The binder covers a mixed surface on a DUF4258 domain-containing protein from Entotheonella. Helical residues, mostly basic, form one part of it, strand residues supply aliphatic, aromatic and polar side chains, and a loop presents two valines among charged neighbours. The binder is a 122-residue nanobody (VHH).

Target sequence: MQWPDWWEWELEISPHVEKRMGDRDFTEIDLRTMLENADAYRTDVVEGRWLIETQHRRNRWHVIVEPDPVESLLVVITAYPVDR

Starting binder sequence: QVQLQESGGGSVQPGGSLTLSCAASGYTFSKYAMGWFRQAPGKENEGVAAISSNGGKTTYADSVKGRFTISRDNAKDTVYLRMNSLKPEDTAIYYCASAEIYGFHPPDYDYWGQGTQVTVSS

A model of the two together, with the target as the first chain:
Amino acid sequence: MQWPDWWEWELEISPHVEKRMGDRDFTEIDLRTMLENADAYRTDVVEGRWLIETQHRRNRWHVIVEPDPVESLLVVITAYPVDR
Amino acid sequence: QVQLQESGGGSVQPGGSLTLSCAASGYTFSKYAMGWFRQAPGKENEGVAAISSNGGKTTYADSVKGRFTISRDNAKDTVYLRMNSLKPEDTAIYYCASAEIYGFHPPDYDYWGQGTQVTVSS
């Protein structure tokens, strides 16, 4: 899998994602592991964002990220499990 | 307690138009992004259109671009979906939803209306 240049940028975790960590029972370590083990990516419908396909605890998960080229950060917008 | 109530659904012939409205109450509407989602029988819930809290950004599913327009009136706590050139594949239950963050994915939306049926058939 060939990743874009921004894949290696520093990860920024938003306050929204911190709330989702509690609601959806995953940690920052889990999030970083999901990104490291991601098996696909595609553009998101929202311009400038990307959908990362991965897995966590035997479920499929999506992680939505937004590269910020001004700050050279990869902002995590949200993460959620997907049905089946 | 947050309430979202959709209205304006109905039956229309292909090529017709409808405008959906969603009235919000019980929270500060102007701080929230809003979205329209739809679910056809046997299909998953999908994003149709989303609008940022101040209305400055909009996003549309490719299948509705150029035909549907999302708008909001923060003075009336209402979001709209103007649907033109309707096709049979637009037949679905349409849901209004509200989220703290601007997004296009159902899991990001915390508050949901009960839905309004749109049926497009000849």

All structures and binding effects described here are computed, and only experiments could confirm them. Numbering is sequential along each chain and follows no antibody scheme. Mutations are always in the binder, and each variant is compared with the baseline, the best design up to that point.

The starting design, the first baseline, binds mainly through CDR3, which includes binder positions 100 to 110. I101 lies against target H16 and I77, Y102 and F104 cover the target's V46 and V45, and H105 and P107 rest on target Y80. D108 and D110 engage target R20, while T59 in CDR2 also reaches the valines.

H105Y ranks better than the starting design and becomes the baseline. The histidine hydrogen-bonds to target D44 and Y80 and packs against D44, I64 and Y80. Tyrosine keeps that packing and the bond to D44, exchanges the bond to Y80 for one to target R49, and extends onto T78. The longer aromatic side chain probably fills this partly polar site more completely, although binder T59 loses its packing on target V46.

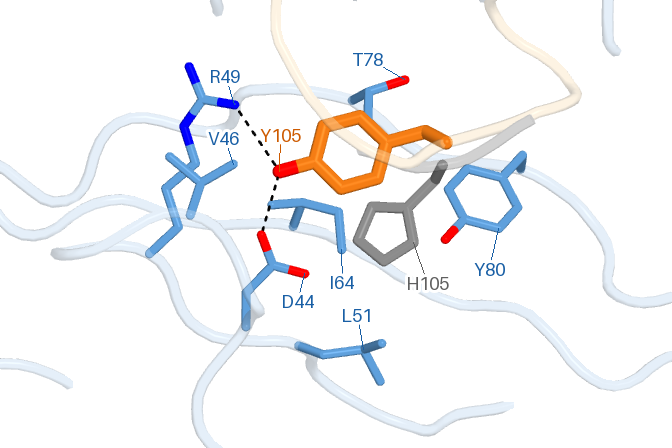
H105Y beside target D44, R49, I64, T78 and Y80, with the old side chain in gray, the new one in orange and target residues in blue. Only one of the repeated predictions is pictured each time, with dashes for its possible hydrogen bonds; only those that persist from model to model count as bonds in the text.

With T59W/P107M/D108N, computed binding goes down sharply, and the model cannot place the binder with confidence. In the baseline, T59 hydrogen-bonds to the backbone of target V45, and P107 rests on target Y80 while its backbone bonds to R24. D108 forms salt bridges with target R20 and R24 and hydrogen bonds with H16 and T78. Neutralizing it beside the arginines is a plausible cost, but the other mutations may matter as much.

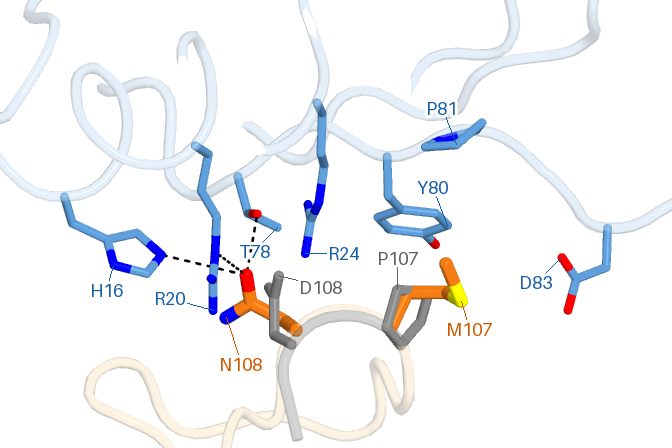
D108N and P107M near target H16, R20, R24, T78 and Y80.

Y102D/D108F/D110E also ranks far worse and yields no reliable pose. It removes the ring that covers target V46, puts a hydrophobic side chain where D108 meets the arginines, and lengthens the acid paired with target R20. The first two changes look chemically mismatched to their sites, though their effects cannot be separated.

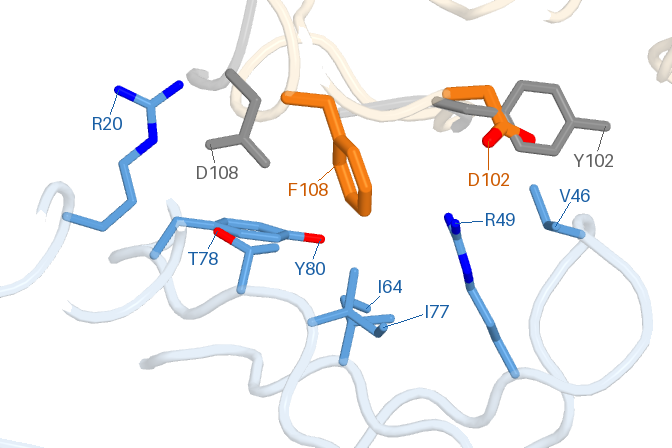
D108F and Y102D with target R20, V46, R49 and T78.

The modelled interaction gets much weaker with I101L/G103A/D110E. L101 keeps the packing on target H16 and adds I77 and T78, A103 only grazes target R49, and E110 preserves the salt bridge to R20. Binder T59 regains target V46, but Y105 loses its bond to R49 and its packing on T78. Displacement of Y105 may contribute, yet these modest contact changes do not explain so large a drop.

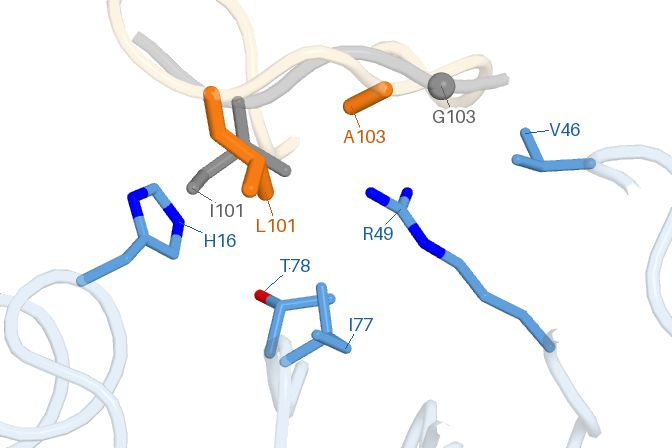
I101L and G103A among target H16, V46, R49, I77 and T78.

For G103L/F104S, the modelled interface deteriorates markedly. The pose shifts, with L103 packing on target H16, whereas the glycine only skimmed V46 and R49. S104 makes little contact where phenylalanine covered target V45. Binder Y105 loses its hold on target D44 and its bond to R49, and a new salt bridge from D110 to target K19 does not compensate. Losing the ring while adding bulk next door probably unseats the loop.

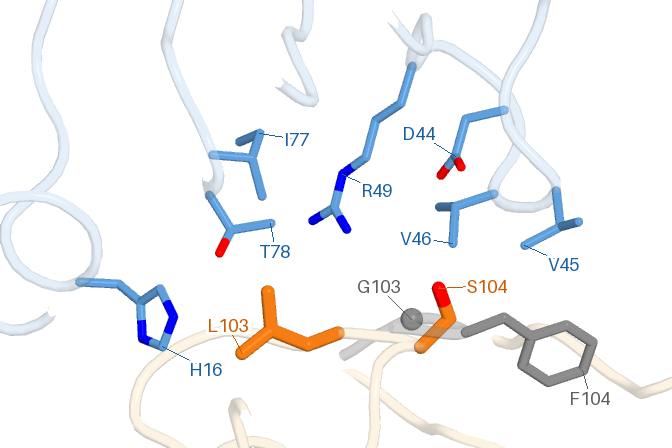
G103L and F104S near target H16, D44, V45, V46 and R49.

G103A/F104G/D110G lowers computed binding steeply and leaves the binder's position uncertain. The variant gives up both the ring on target V45 and the carboxylate that pairs with target R20. The new glycines may also loosen CDR3, but there is no dependable structure in which to check this.

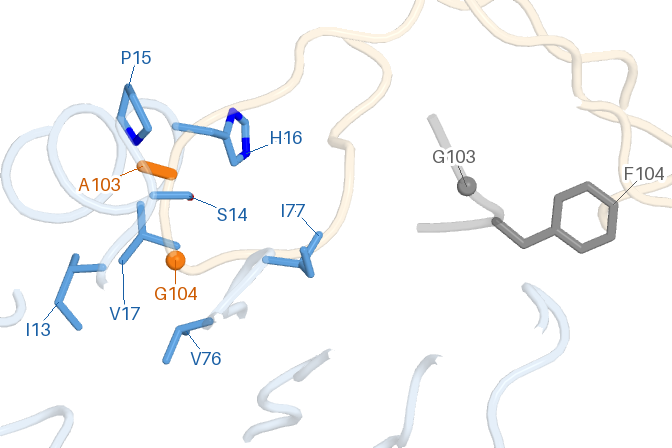
F104G and G103A, with the variant laid onto the earlier design's pose, near target S14, P15, H16 and I77.

T59Y/I101Y ranks far below the baseline. Y59 packs on target V46 in place of the threonine's hydrogen bond to the V45 backbone, and Y101 lies against target H16 as isoleucine did. Binder K65 gains a salt bridge with target E47, and F104 reaches V46. However, Y102 loses both its packing on V46 and its backbone bond to target R49, which suggests that the larger side chains push it out of place.

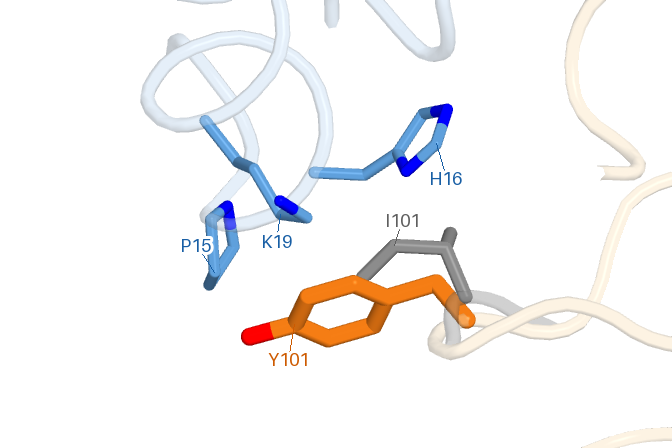
I101Y beside target P15, H16 and K19, with the old binder laid onto the new pose.

Y102F/F104Y/P107G makes the modelled interaction far weaker, and no convincing pose emerges. The aromatic exchanges only remove a hydroxyl near target V46 and add one near V45. P107G takes away the ring that rests on target Y80 and frees the backbone that bonds to R24. Lost rigidity is a reasonable explanation, although no variant tests P107G alone.

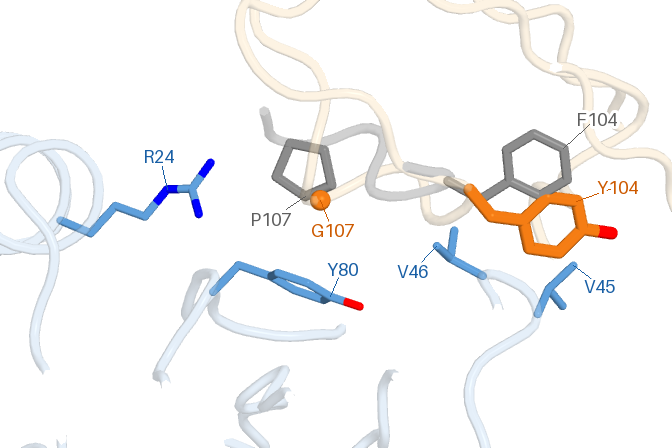
P107G and F104Y with target R24, V45, V46 and Y80.

Computed binding falls heavily with T59I/P107L/D108Y, again without a trustworthy pose. Isoleucine cannot make the threonine's side-chain hydrogen bond to target V45, leucine lacks proline's backbone constraint, and tyrosine cannot form salt bridges with target R20 and R24. Added hydrophobic bulk appears to be a poor substitute for these features taken together.

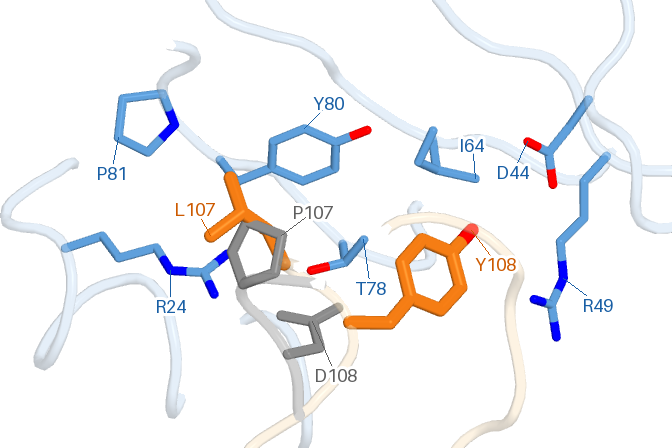
D108Y and P107L near target R24, I64, T78 and Y80.

T59G/G103A/D110N ranks much worse, and its binding mode is unresolved. It deletes the hydroxyl that bonds to the target V45 backbone, adds a methyl group near V46 and R49, and neutralizes the binder's charge at position 110, opposite target R20. Every variant containing G103A fares badly, but each carries other mutations, so alanine cannot be singled out.

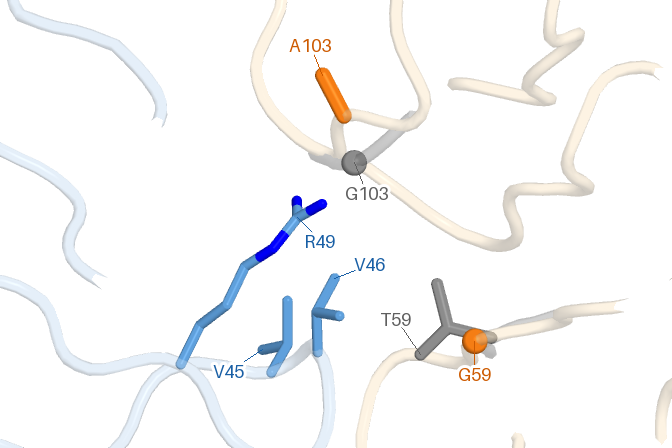
T59G and G103A beside target V45, V46 and R49.

The modelled interface improves with K57R/E100D, and both mutations join H105Y in the baseline. Binder K57 in CDR2 has no persistent target contact, whereas R57 hydrogen-bonds to the backbone of target E47 and forms a salt bridge with target E66, despite lying near the like-charged R49. D100 keeps the glutamate's salt bridge to target K19 and adds packing and a hydrogen bond with H16.

The surrounding interface also gains, as binder T59 packs on target V46, I101 on I77, and D110 pairs with K19. The broad guanidinium group and the shorter acid both seem to fit their sites, but their individual contributions are unknown.

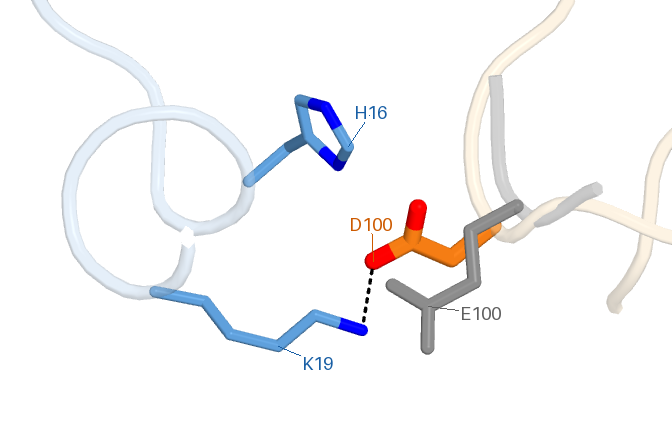
E100D next to target H16 and K19.

The reversion Y105H ranks worse. Histidine recovers its hydrogen bond to target Y80 but gives up the bond to R49 and the packing on T78. Binder D108 also loses its contacts with target H16 and its salt bridge to R20, while the P107 backbone gains a bond to R20. This agrees with the earlier comparison: as a lone change, tyrosine is preferred at this position.

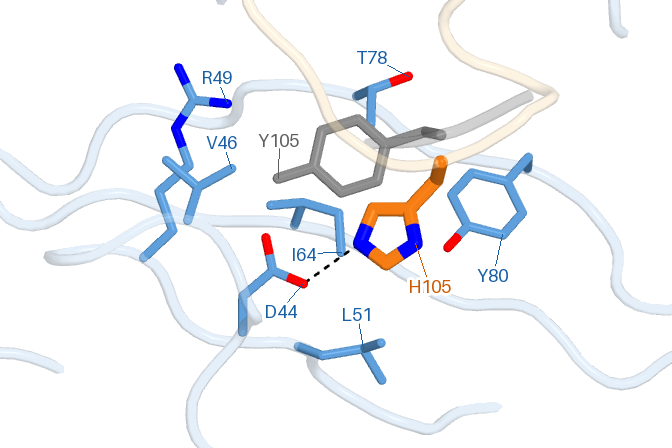
Y105H among target D44, R49, I64, T78 and Y80.

With G103V/Y105H/P106A, computed binding goes up, and this variant becomes the baseline, retaining K57R/E100D. V103 lightly touches target R49, I77 and T78, while H105 keeps only the packing on Y80. Neither proline nor alanine at position 106 makes a lasting target contact. Binder P107 loses its packing on target Y80, and D108 loses its backbone bond and salt bridge to R20.

The contacts do not account for the gain. Because Y105H alone is unfavorable, G103V, P106A or their combination with histidine presumably provides the benefit, perhaps by changing the loop's preferred shape.

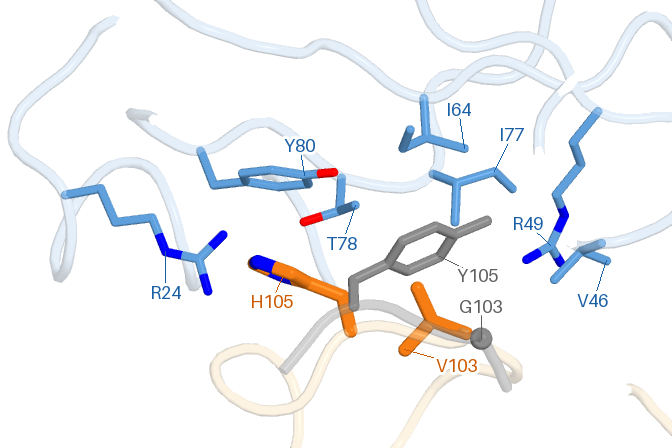
Y105H and G103V near target R49, I77, T78 and Y80.

M34L leaves the ranking essentially unchanged and is not carried forward. This CDR1 position has no stable contact with the target as either methionine or leucine, consistent with a neutral exchange of similar hydrophobic side chains.

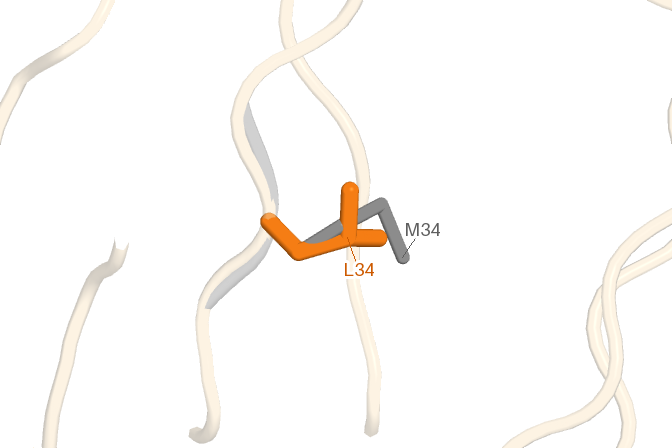
M34L, with no target residue close enough to be drawn.

D100Y causes a large drop in computed binding. The aspartate's salt bridge to target K19 and its hydrogen bond and packing with H16 all disappear, and tyrosine finds no steady partner. The binder also loses the salt bridges from R57 to target E66 and from D110 to K19, along with the packing of D108 on H16. Renewed contacts from H105 to target D44, I64 and Y80 do not make up for this. As a single mutation, it suggests that a small acid here helps position the wider interface.

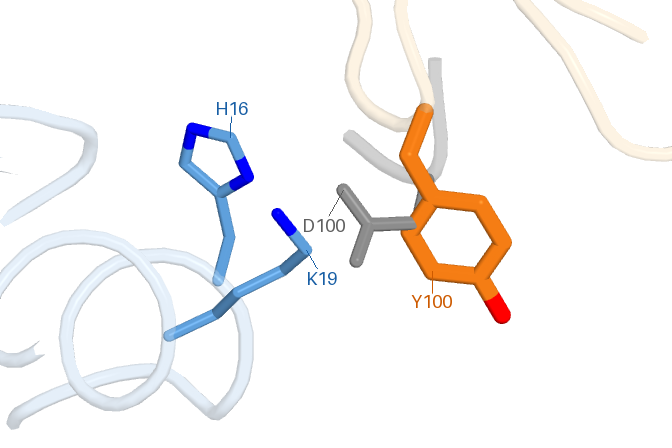
D100Y beside target H16 and K19.

Y102Q/V103L/F104Y ranks far worse, with no pose that can be trusted. Glutamine removes the aromatic cover from target V46, leucine enlarges the side chain near R49, I77 and T78, and tyrosine adds a hydroxyl to the ring on V45. Both L103 and Y104 appear in earlier unfavorable variants, but neither is tested alone.

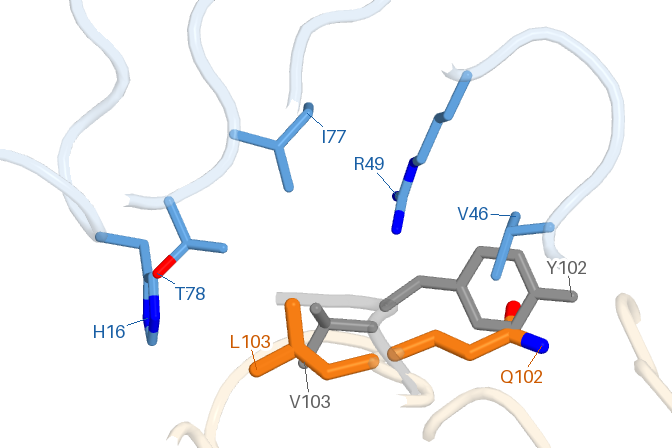
V103L and Y102Q near target V46, R49, I77 and T78.

Y102R weakens the modelled interaction. Arginine keeps the backbone bond to target R49 and gains a salt bridge with E47, but it loses the packing on V46 and brings positive charge close to R49. Binder R57 moves away from R49 and loses its bonds to target E47 and E66. The new ion pair apparently does not repay the lost aromatic packing and the displaced CDR2 contacts.

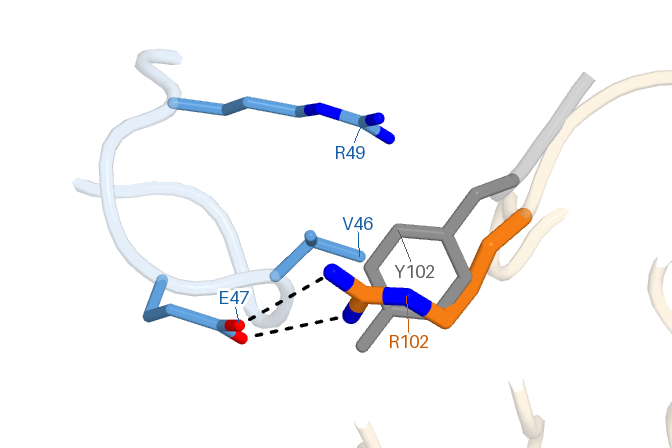
Y102R with target V46, E47 and R49.

The best design overall carries K57R/E100D/G103V/P106A, with position 105 back at its original histidine. It ranks far better than the starting design, and its interface is predicted with confidence.

Final binder sequence: QVQLQESGGGSVQPGGSLTLSCAASGYTFSKYAMGWFRQAPGKENEGVAAISSNGGRTTYADSVKGRFTISRDNAKDTVYLRMNSLKPEDTAIYYCASADIYVFHAPDYDYWGQGTQVTVSS

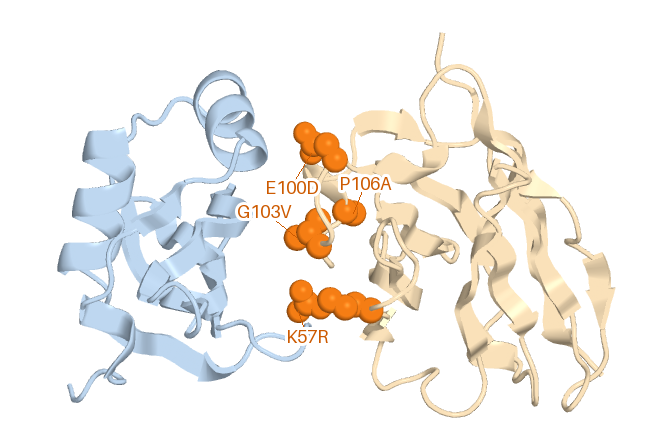
The whole final complex, with the target in pale blue, the binder in pale orange and side chains that differ from the start as orange spheres.

For this target, the predictions favor acidic binder residues along the basic helical surface: D100 against target H16 and K19, D108 against H16, R24 and T78, and D110 against K19 and R20. The evidence is most direct at position 100, since the other two change only in combinations. The target's valines are best covered by the aromatic Y102 and F104 and the compact T59. Binder I101 supplies aliphatic packing on target H16 and I77, and R57 reaches target E66 and the E47 backbone.

Within CDR3, the predictions favor keeping P107, whose backbone bonds to target R24, and an aromatic residue at position 105 against target Y80. Tyrosine is preferred there alongside G103 and P106, while the best design combines histidine with V103 and A106, a setting in which tyrosine is untested. The predictions argue against a bulky neutral residue at 100, a positive charge at 102, and combinations that remove the acids, strip the rings from the target's valines or enlarge positions 59 and 101 together.